Researcher: The target is a DUF2218 domain-containing protein from Nocardia.

Target sequence: MPTLEARIPTDRPARYLRQFRTHAEAMASPRGRRLRAHAGNQHSPNTVQLRVEGTDDRTVAHFDPWGTCTLTATTNTLVIRLDAPDTTALDRLRDLITADLARFARGALTIEWNPIQFRTG

Starting nanobody, numbered sequentially along the chain: QVQLQESGGGLVQAGGSLRLSCAASGTISSFIVLGWYRQAPGKEREFVATIFGPDFLFYADSVKGRFTISRDNAKNTVYLQMNSLKPEDTAVYYCAVKESFFSGDYYWGQGTQVTVSS

Co-folded model of the target and the binder:
């Protein structure tokens, strides 16, 4: 499963995680049928089902069918992990989250996404 | 620093349609989140529909298949097309914009009343 991680230094990681979770929970739907009947834009995969779970320090947002965004607040870092079923879906989710972080940073930050590596040995 | 004004509300019979508009006094293309919320009497404000980023569309389960959110950046306007209206859709509808999921507050409009009679 394609995976990316960004580590964002901040003195307010829990606050940003809480703000993200609050807004995602307001938009989240219970499990149900996904409907594409109103795909007025010609790119029908743009309709997303959002499901949210987690704790005070960790939020998992499911952007079905594109993938999962996991936020973890440490002492001085907001960690964002993206998981997707393929690289096309990963790139779309990455671009969305990158655009949101750029608005948060007013364009002053360069976001570095790194693949998650397995250690052998 | 953005002001939002909703229009297009009114009284409509069940099964009918309305189109809400939200005119912005500033550029909406600089906001990541553009959305519609509603509040019925005695209830908390609830999510209806959102455009996240350039083209990611989210809908509450209660409105999927009936409502369509869209925008026109040239006119600084967000739209909500509401079809197959039900009495349960009766509420004040608010336009809202937000710069990021991670920080800041929504900028809210003043709301427009939608009343669906049976």

Modeller: All the structures and outcomes here come from computer prediction, and real binding may differ.

Researcher: What does F58E do in the nanobody's CDR2?

Modeller: It is predicted to impair binding. F58 rests against the target's M27, V48 and F63, and with glutamate the model cannot place the nanobody reliably. A charge is probably costly among these nonpolar side chains. The starting design remains the template.

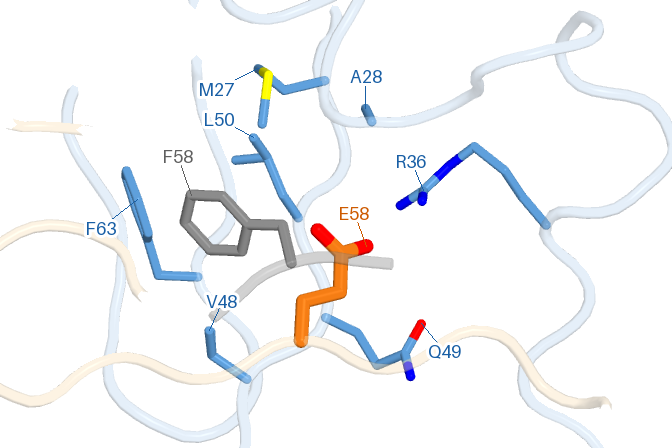
F58E near the target's M27, V48 and F63, with the old side chain gray, the new one orange and target residues blue. Dashes in these pictures mark polar contacts in a single prediction; the description keeps to bonds found in a majority of the models.

Researcher: And G53Y, in the same loop?

Modeller: Predicted affinity is about unchanged. Glycine only grazes the target's L96, while tyrosine lies against its A99, and the pose shifts. The nanobody's E99 gains a salt bridge to target R103, but its L57 loses a backbone hydrogen bond to target V48, among other exchanges. These may cancel out, and the template keeps glycine.

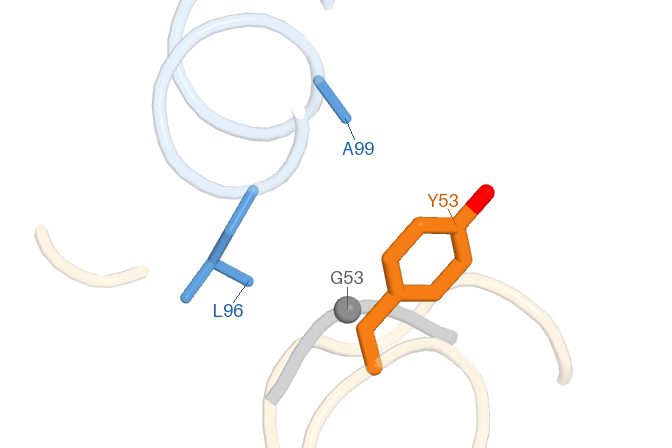
G53Y with the target's L96 and A99.

Researcher: How does F56E fare, also in CDR2?

Modeller: It is a poorer predicted binder, so F56 stays. The ring lies against the target's W66, R92 and L96, and the glutamate variant has no dependable pose. Although an acid could in principle pair with that arginine, the site seems to need a nonpolar side chain.

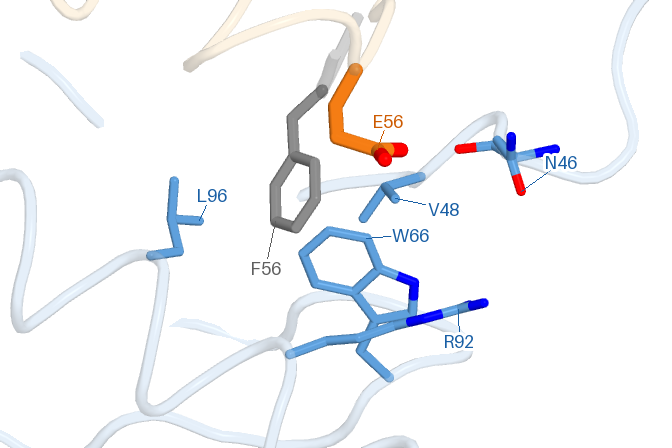
F56E beside the target's W66, R92 and L96.

Researcher: Moving to CDR3, what about F101M?

Modeller: That is a large predicted gain. Phenylalanine contacts the target's F20, H23 and M27, and its backbone hydrogen-bonds to target D100. Methionine retains all this, adds packing against the target's A24 and D100, and makes new backbone hydrogen bonds to its F20 and H23. A flexible, unbranched side chain may let the loop settle closer to these helices than a rigid ring allows. This becomes the template.

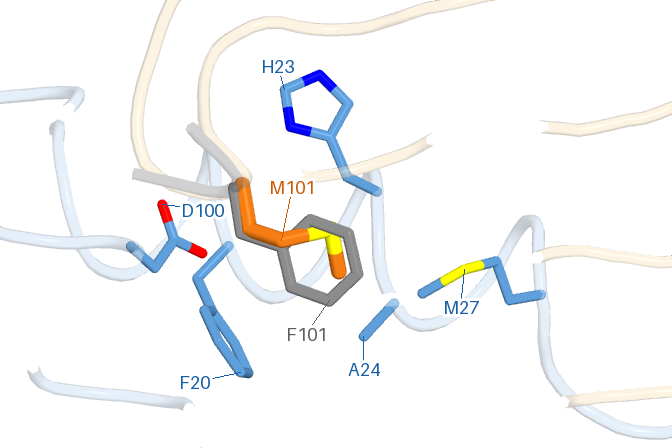
F101M among the target's F20, H23, A24, M27 and D100.

Researcher: What happens with F58Y on that template?

Modeller: Predicted affinity decreases, and F58 is retained. Here phenylalanine touches the target's V48, L50 and F63. Tyrosine exchanges F63 for M27, and the nanobody's K64 loses a hydrogen bond to target Q49. The added hydroxyl may be too polar or too bulky for this patch.

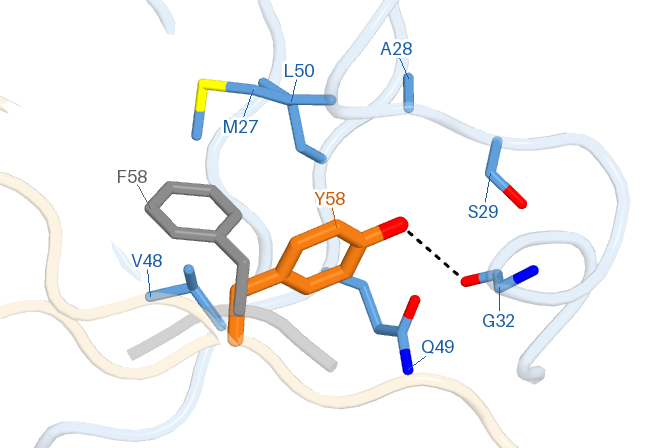
F58Y with the target's M27, V48, Q49 and L50.

Researcher: Does S103H in CDR3 change anything?

Modeller: It is predicted to be harmless, with no gain. Serine and histidine both lean on the target's F104, so the ring finds no new partner, and the nanobody's M101 loses its backbone hydrogen bond to target H23. The template is unchanged.

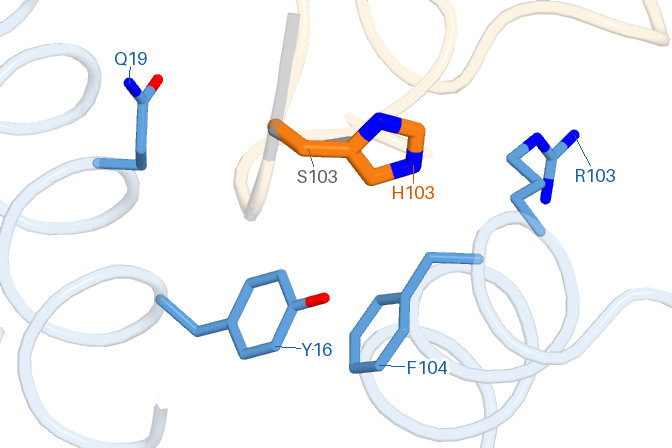
S103H near the target's Y16, Q19, R103 and F104.

Researcher: What about reversing a CDR3 charge with E99R?

Modeller: It is predicted to improve binding, and it joins the template. Glutamate forms a salt bridge with the target's R106. Arginine gives that up and sits near the same positive charge, while packing against target R103. Its long side chain may offer useful contact there, but the contacts do not really explain why the exchange pays.

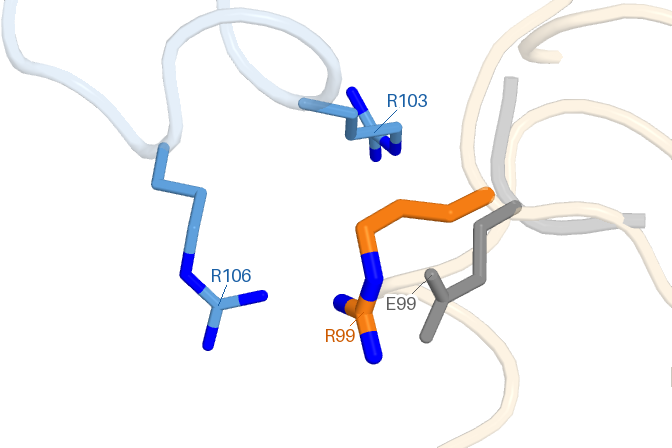
E99R with the target's R103 and R106.

Researcher: And S29K in the nanobody's CDR1?

Modeller: Predicted binding holds steady. Either residue hydrogen-bonds to the target's R103 through its backbone, which probably makes the side chain unimportant. Serine stays.

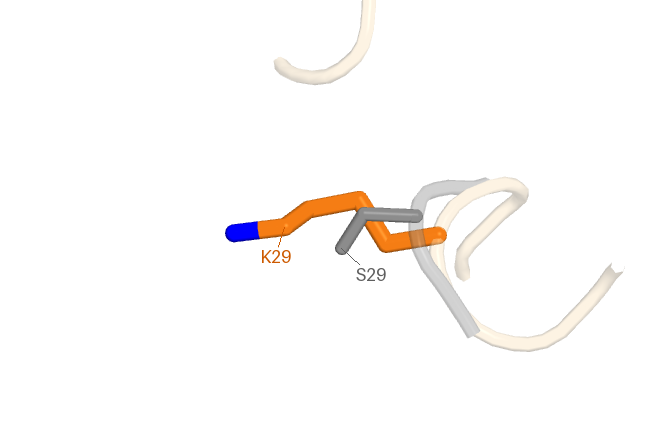
S29K, with no target residue near enough to be drawn.

Researcher: How does F58I turn out?

Modeller: Predicted affinity increases. Phenylalanine contacts the target's V48, L50 and F63, whereas isoleucine sits against its M27 and L50. With glutamate and tyrosine both predicted losses, I infer that the site prefers a compact, wholly nonpolar side chain, and that fit matters more than the area covered. The template now includes I58.

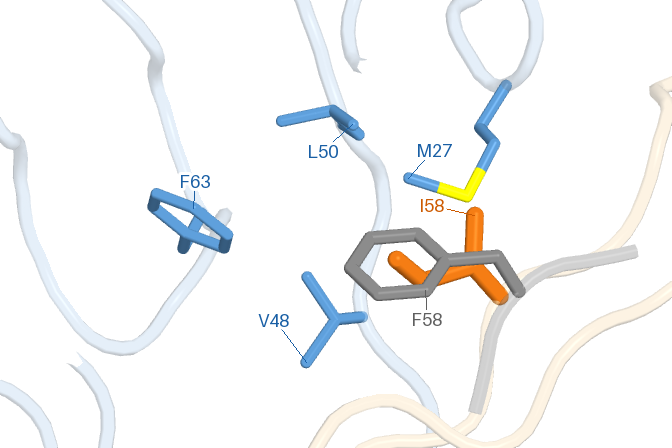
F58I among the target's M27, V48, L50 and F63.

Researcher: What does the round with D55S in CDR2 show?

Modeller: The mutation is predicted to be neutral and is not carried forward. Aspartate touches the target's N46 and forms a salt bridge with its R92. Serine hydrogen-bonds to R92 instead, while the nanobody's P54 gains contact with target L96 and its framework F47 leaves target A26. An uncharged polar partner apparently serves that arginine about as well.

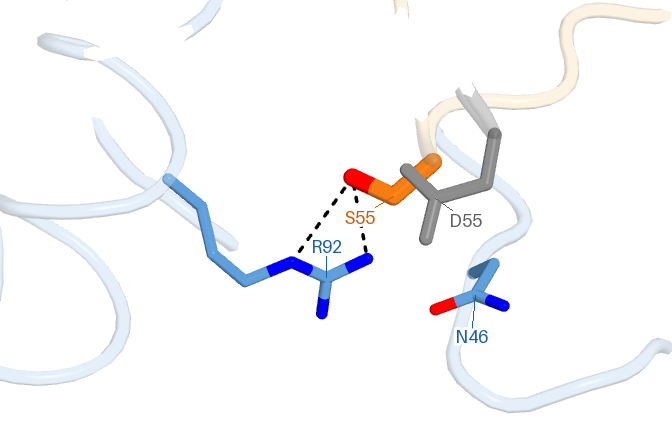
D55S with the target's N46 and R92.

Researcher: What about F56M next door?

Modeller: It is an equally good predicted binder, more or less. F56 now reaches the target's V48, F63, W66, R92, L93 and L96, and methionine keeps all but R92 and L93. Set beside the glutamate result, this suggests that nonpolar bulk matters more than an aromatic ring. The template keeps F56.

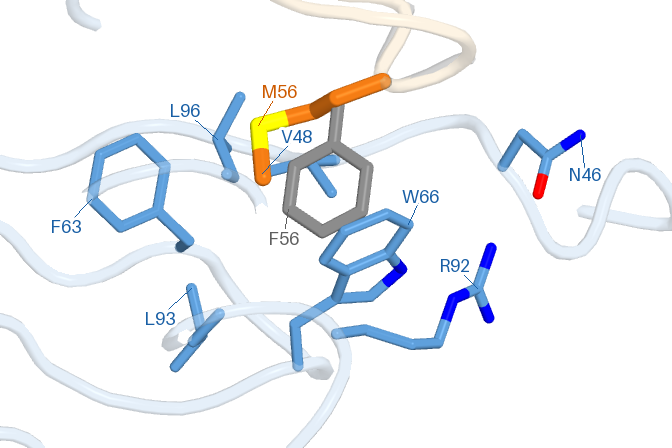
F56M among the target's V48, F63, W66, R92, L93 and L96.

Researcher: And F31Y in CDR1?

Modeller: There is no clear predicted gain or loss. Both rings only brush the target's R103, so the hydroxyl seems to have little to engage. F31 remains.

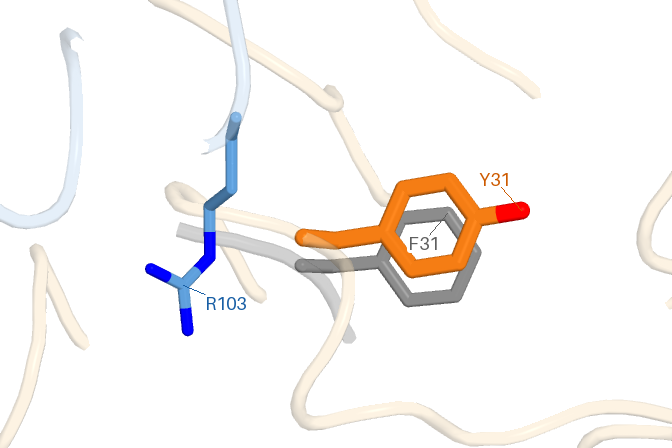
F31Y near the target's R103.

Researcher: What is the effect of F52I in CDR2?

Modeller: It is predicted to be harmful, so F52 stays. Phenylalanine lies against the target's F63 and L96. Isoleucine keeps L96 and picks up M27, but no longer reaches F63. The ring's reach or its aromatic contact may matter here, even though the same substitution is favored at nanobody position 58.

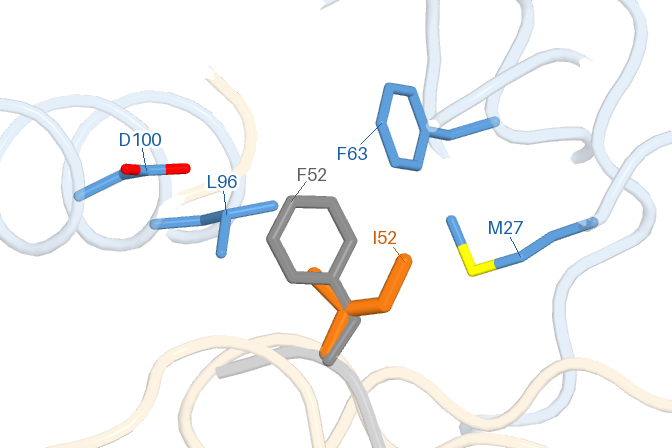
F52I with the target's M27, F63 and L96.

Researcher: How about K98R in CDR3?

Modeller: Predicted affinity hardly moves. Lysine and arginine each pack against the target's H23 and hydrogen-bond to it, so either long, basic side chain appears to do the job. The template keeps lysine.

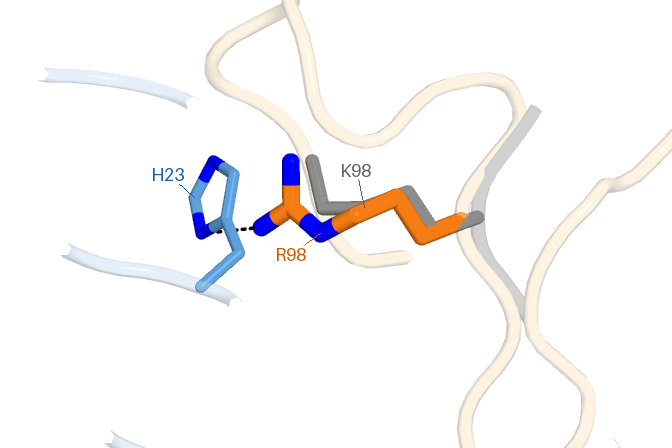
K98R beside the target's H23.

Researcher: And S100Q, further along that loop?

Modeller: That is a large predicted loss. Serine hydrogen-bonds to the target's D100 and nestles against its F104. Glutamine does neither and lies against target R103, and the nanobody's S29 loses its backbone hydrogen bond to that arginine. Glutamine is probably too long to place its polar group where the hydroxyl sits. Serine is retained.

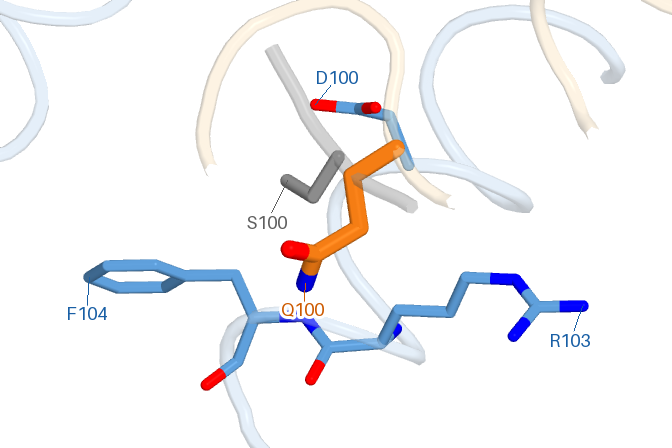
S100Q with the target's D100, R103 and F104.

Researcher: What does L57S do in CDR2?

Modeller: It is predicted to impair binding, and L57 stays. Both residues form backbone-to-backbone hydrogen bonds with the target's N46 and V48, but only leucine also packs against N46. The side chain therefore seems to contribute, perhaps by shielding those bonds from water.

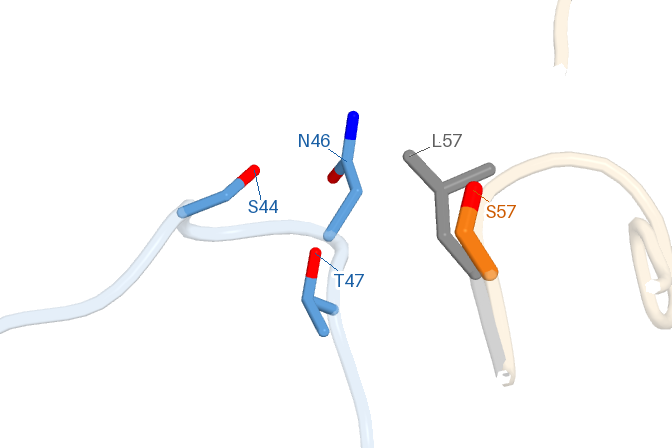
L57S near the target's S44, N46 and T47.

Researcher: How does S100T compare with the template?

Modeller: It is predicted to be harmless, though not helpful enough to replace serine. Threonine preserves the hydrogen bond to the target's D100 and the contact with its F104, and also touches its R103. A hydroxyl close to the backbone looks like the important feature, with room for an extra methyl group.

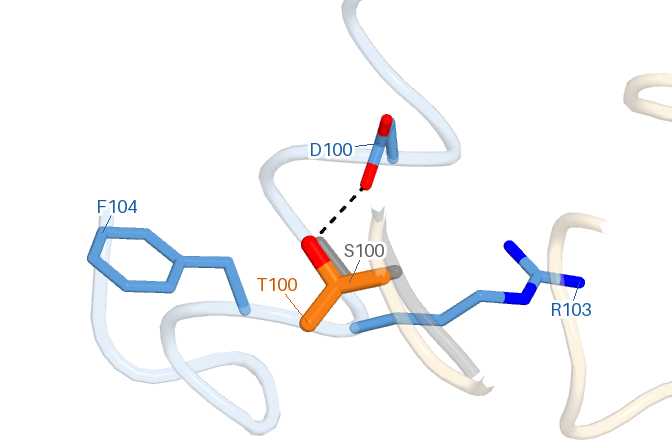
S100T with the target's D100, R103 and F104.

Researcher: And S100Y?

Modeller: It is a far poorer predicted binder, so serine stays. The model finds no trustworthy arrangement for the complex, leaving no new contacts to compare. Tyrosine carries its hydroxyl beyond a bulky ring, which probably cannot fit where serine meets the target's D100 and F104.

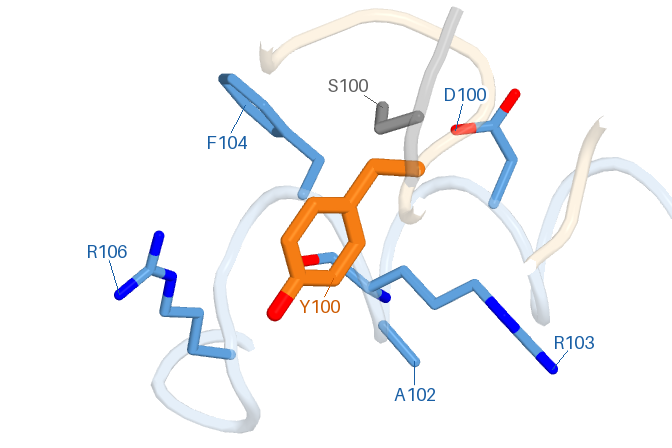
S100Y laid onto the template's pose, near the target's D100, R103 and F104.

Researcher: What happens with I58K in CDR2?

Modeller: Predicted affinity decreases sharply, and I58 is kept. Isoleucine packs against the target's M27 and L50. Lysine still touches L50 but hydrogen-bonds to the backbone of M27, and the nanobody's F47 loses contact with the target's A26 and M27. As with glutamate, a charge seems poorly suited to this greasy patch, even with a hydrogen bond to offset it.

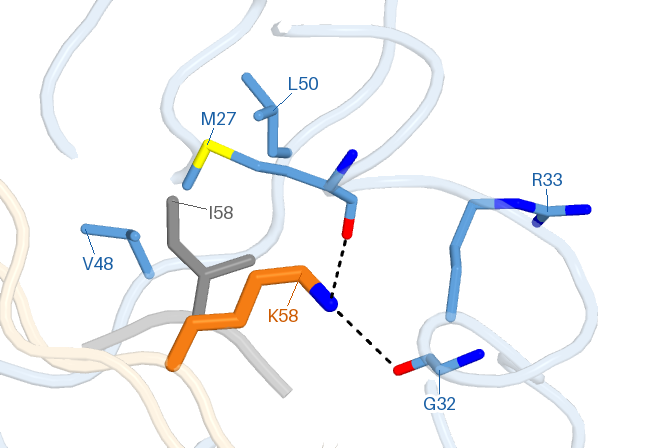
I58K with the target's M27, V48 and L50.

Researcher: Which design is best overall?

Modeller: The one carrying F58I/E99R/F101M. It is a far better predicted binder than the start, and its interface is modelled with confidence.

Final sequence: QVQLQESGGGLVQAGGSLRLSCAASGTISSFIVLGWYRQAPGKEREFVATIFGPDFLIYADSVKGRFTISRDNAKNTVYLQMNSLKPEDTAVYYCAVKRSMFSGDYYWGQGTQVTVSS

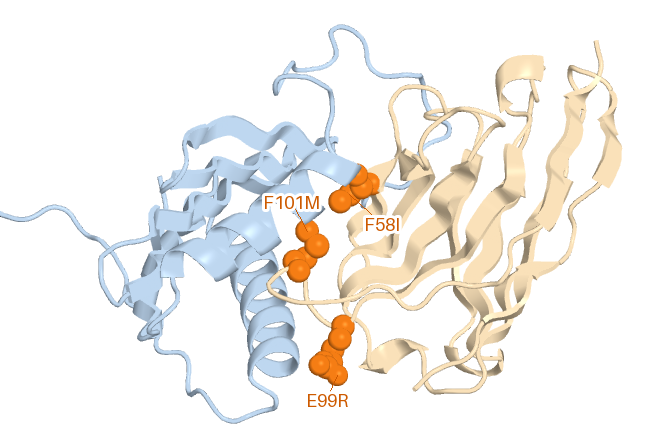
The final complex, with the target pale blue, the nanobody pale orange and the side chains that differ from the start as orange spheres.

Researcher: So what does this target want from a binder?

Modeller: The predictions favor well-fitted nonpolar side chains in CDR2: an aromatic ring at 52 against the target's F63 and L96, phenylalanine or methionine at 56 by its W66, and isoleucine at 58 against its M27 and L50. Leucine at 57 is preferred to serine where the two backbones pair.

In CDR3, they favor methionine at 101 against the target's F20, H23, A24 and M27, serine or threonine at 100 to hydrogen-bond to its D100, and arginine over glutamate at 99. The nanobody's F102 also sits among many nonpolar target residues, though no round tests it. Nanobody positions 29, 31, 53, 55, 98 and 103 tolerate the substitutions tried, without predicted benefit.

The predictions argue against an acid at 56, charged residues or tyrosine at 58, isoleucine at 52, and long or bulky side chains at 100.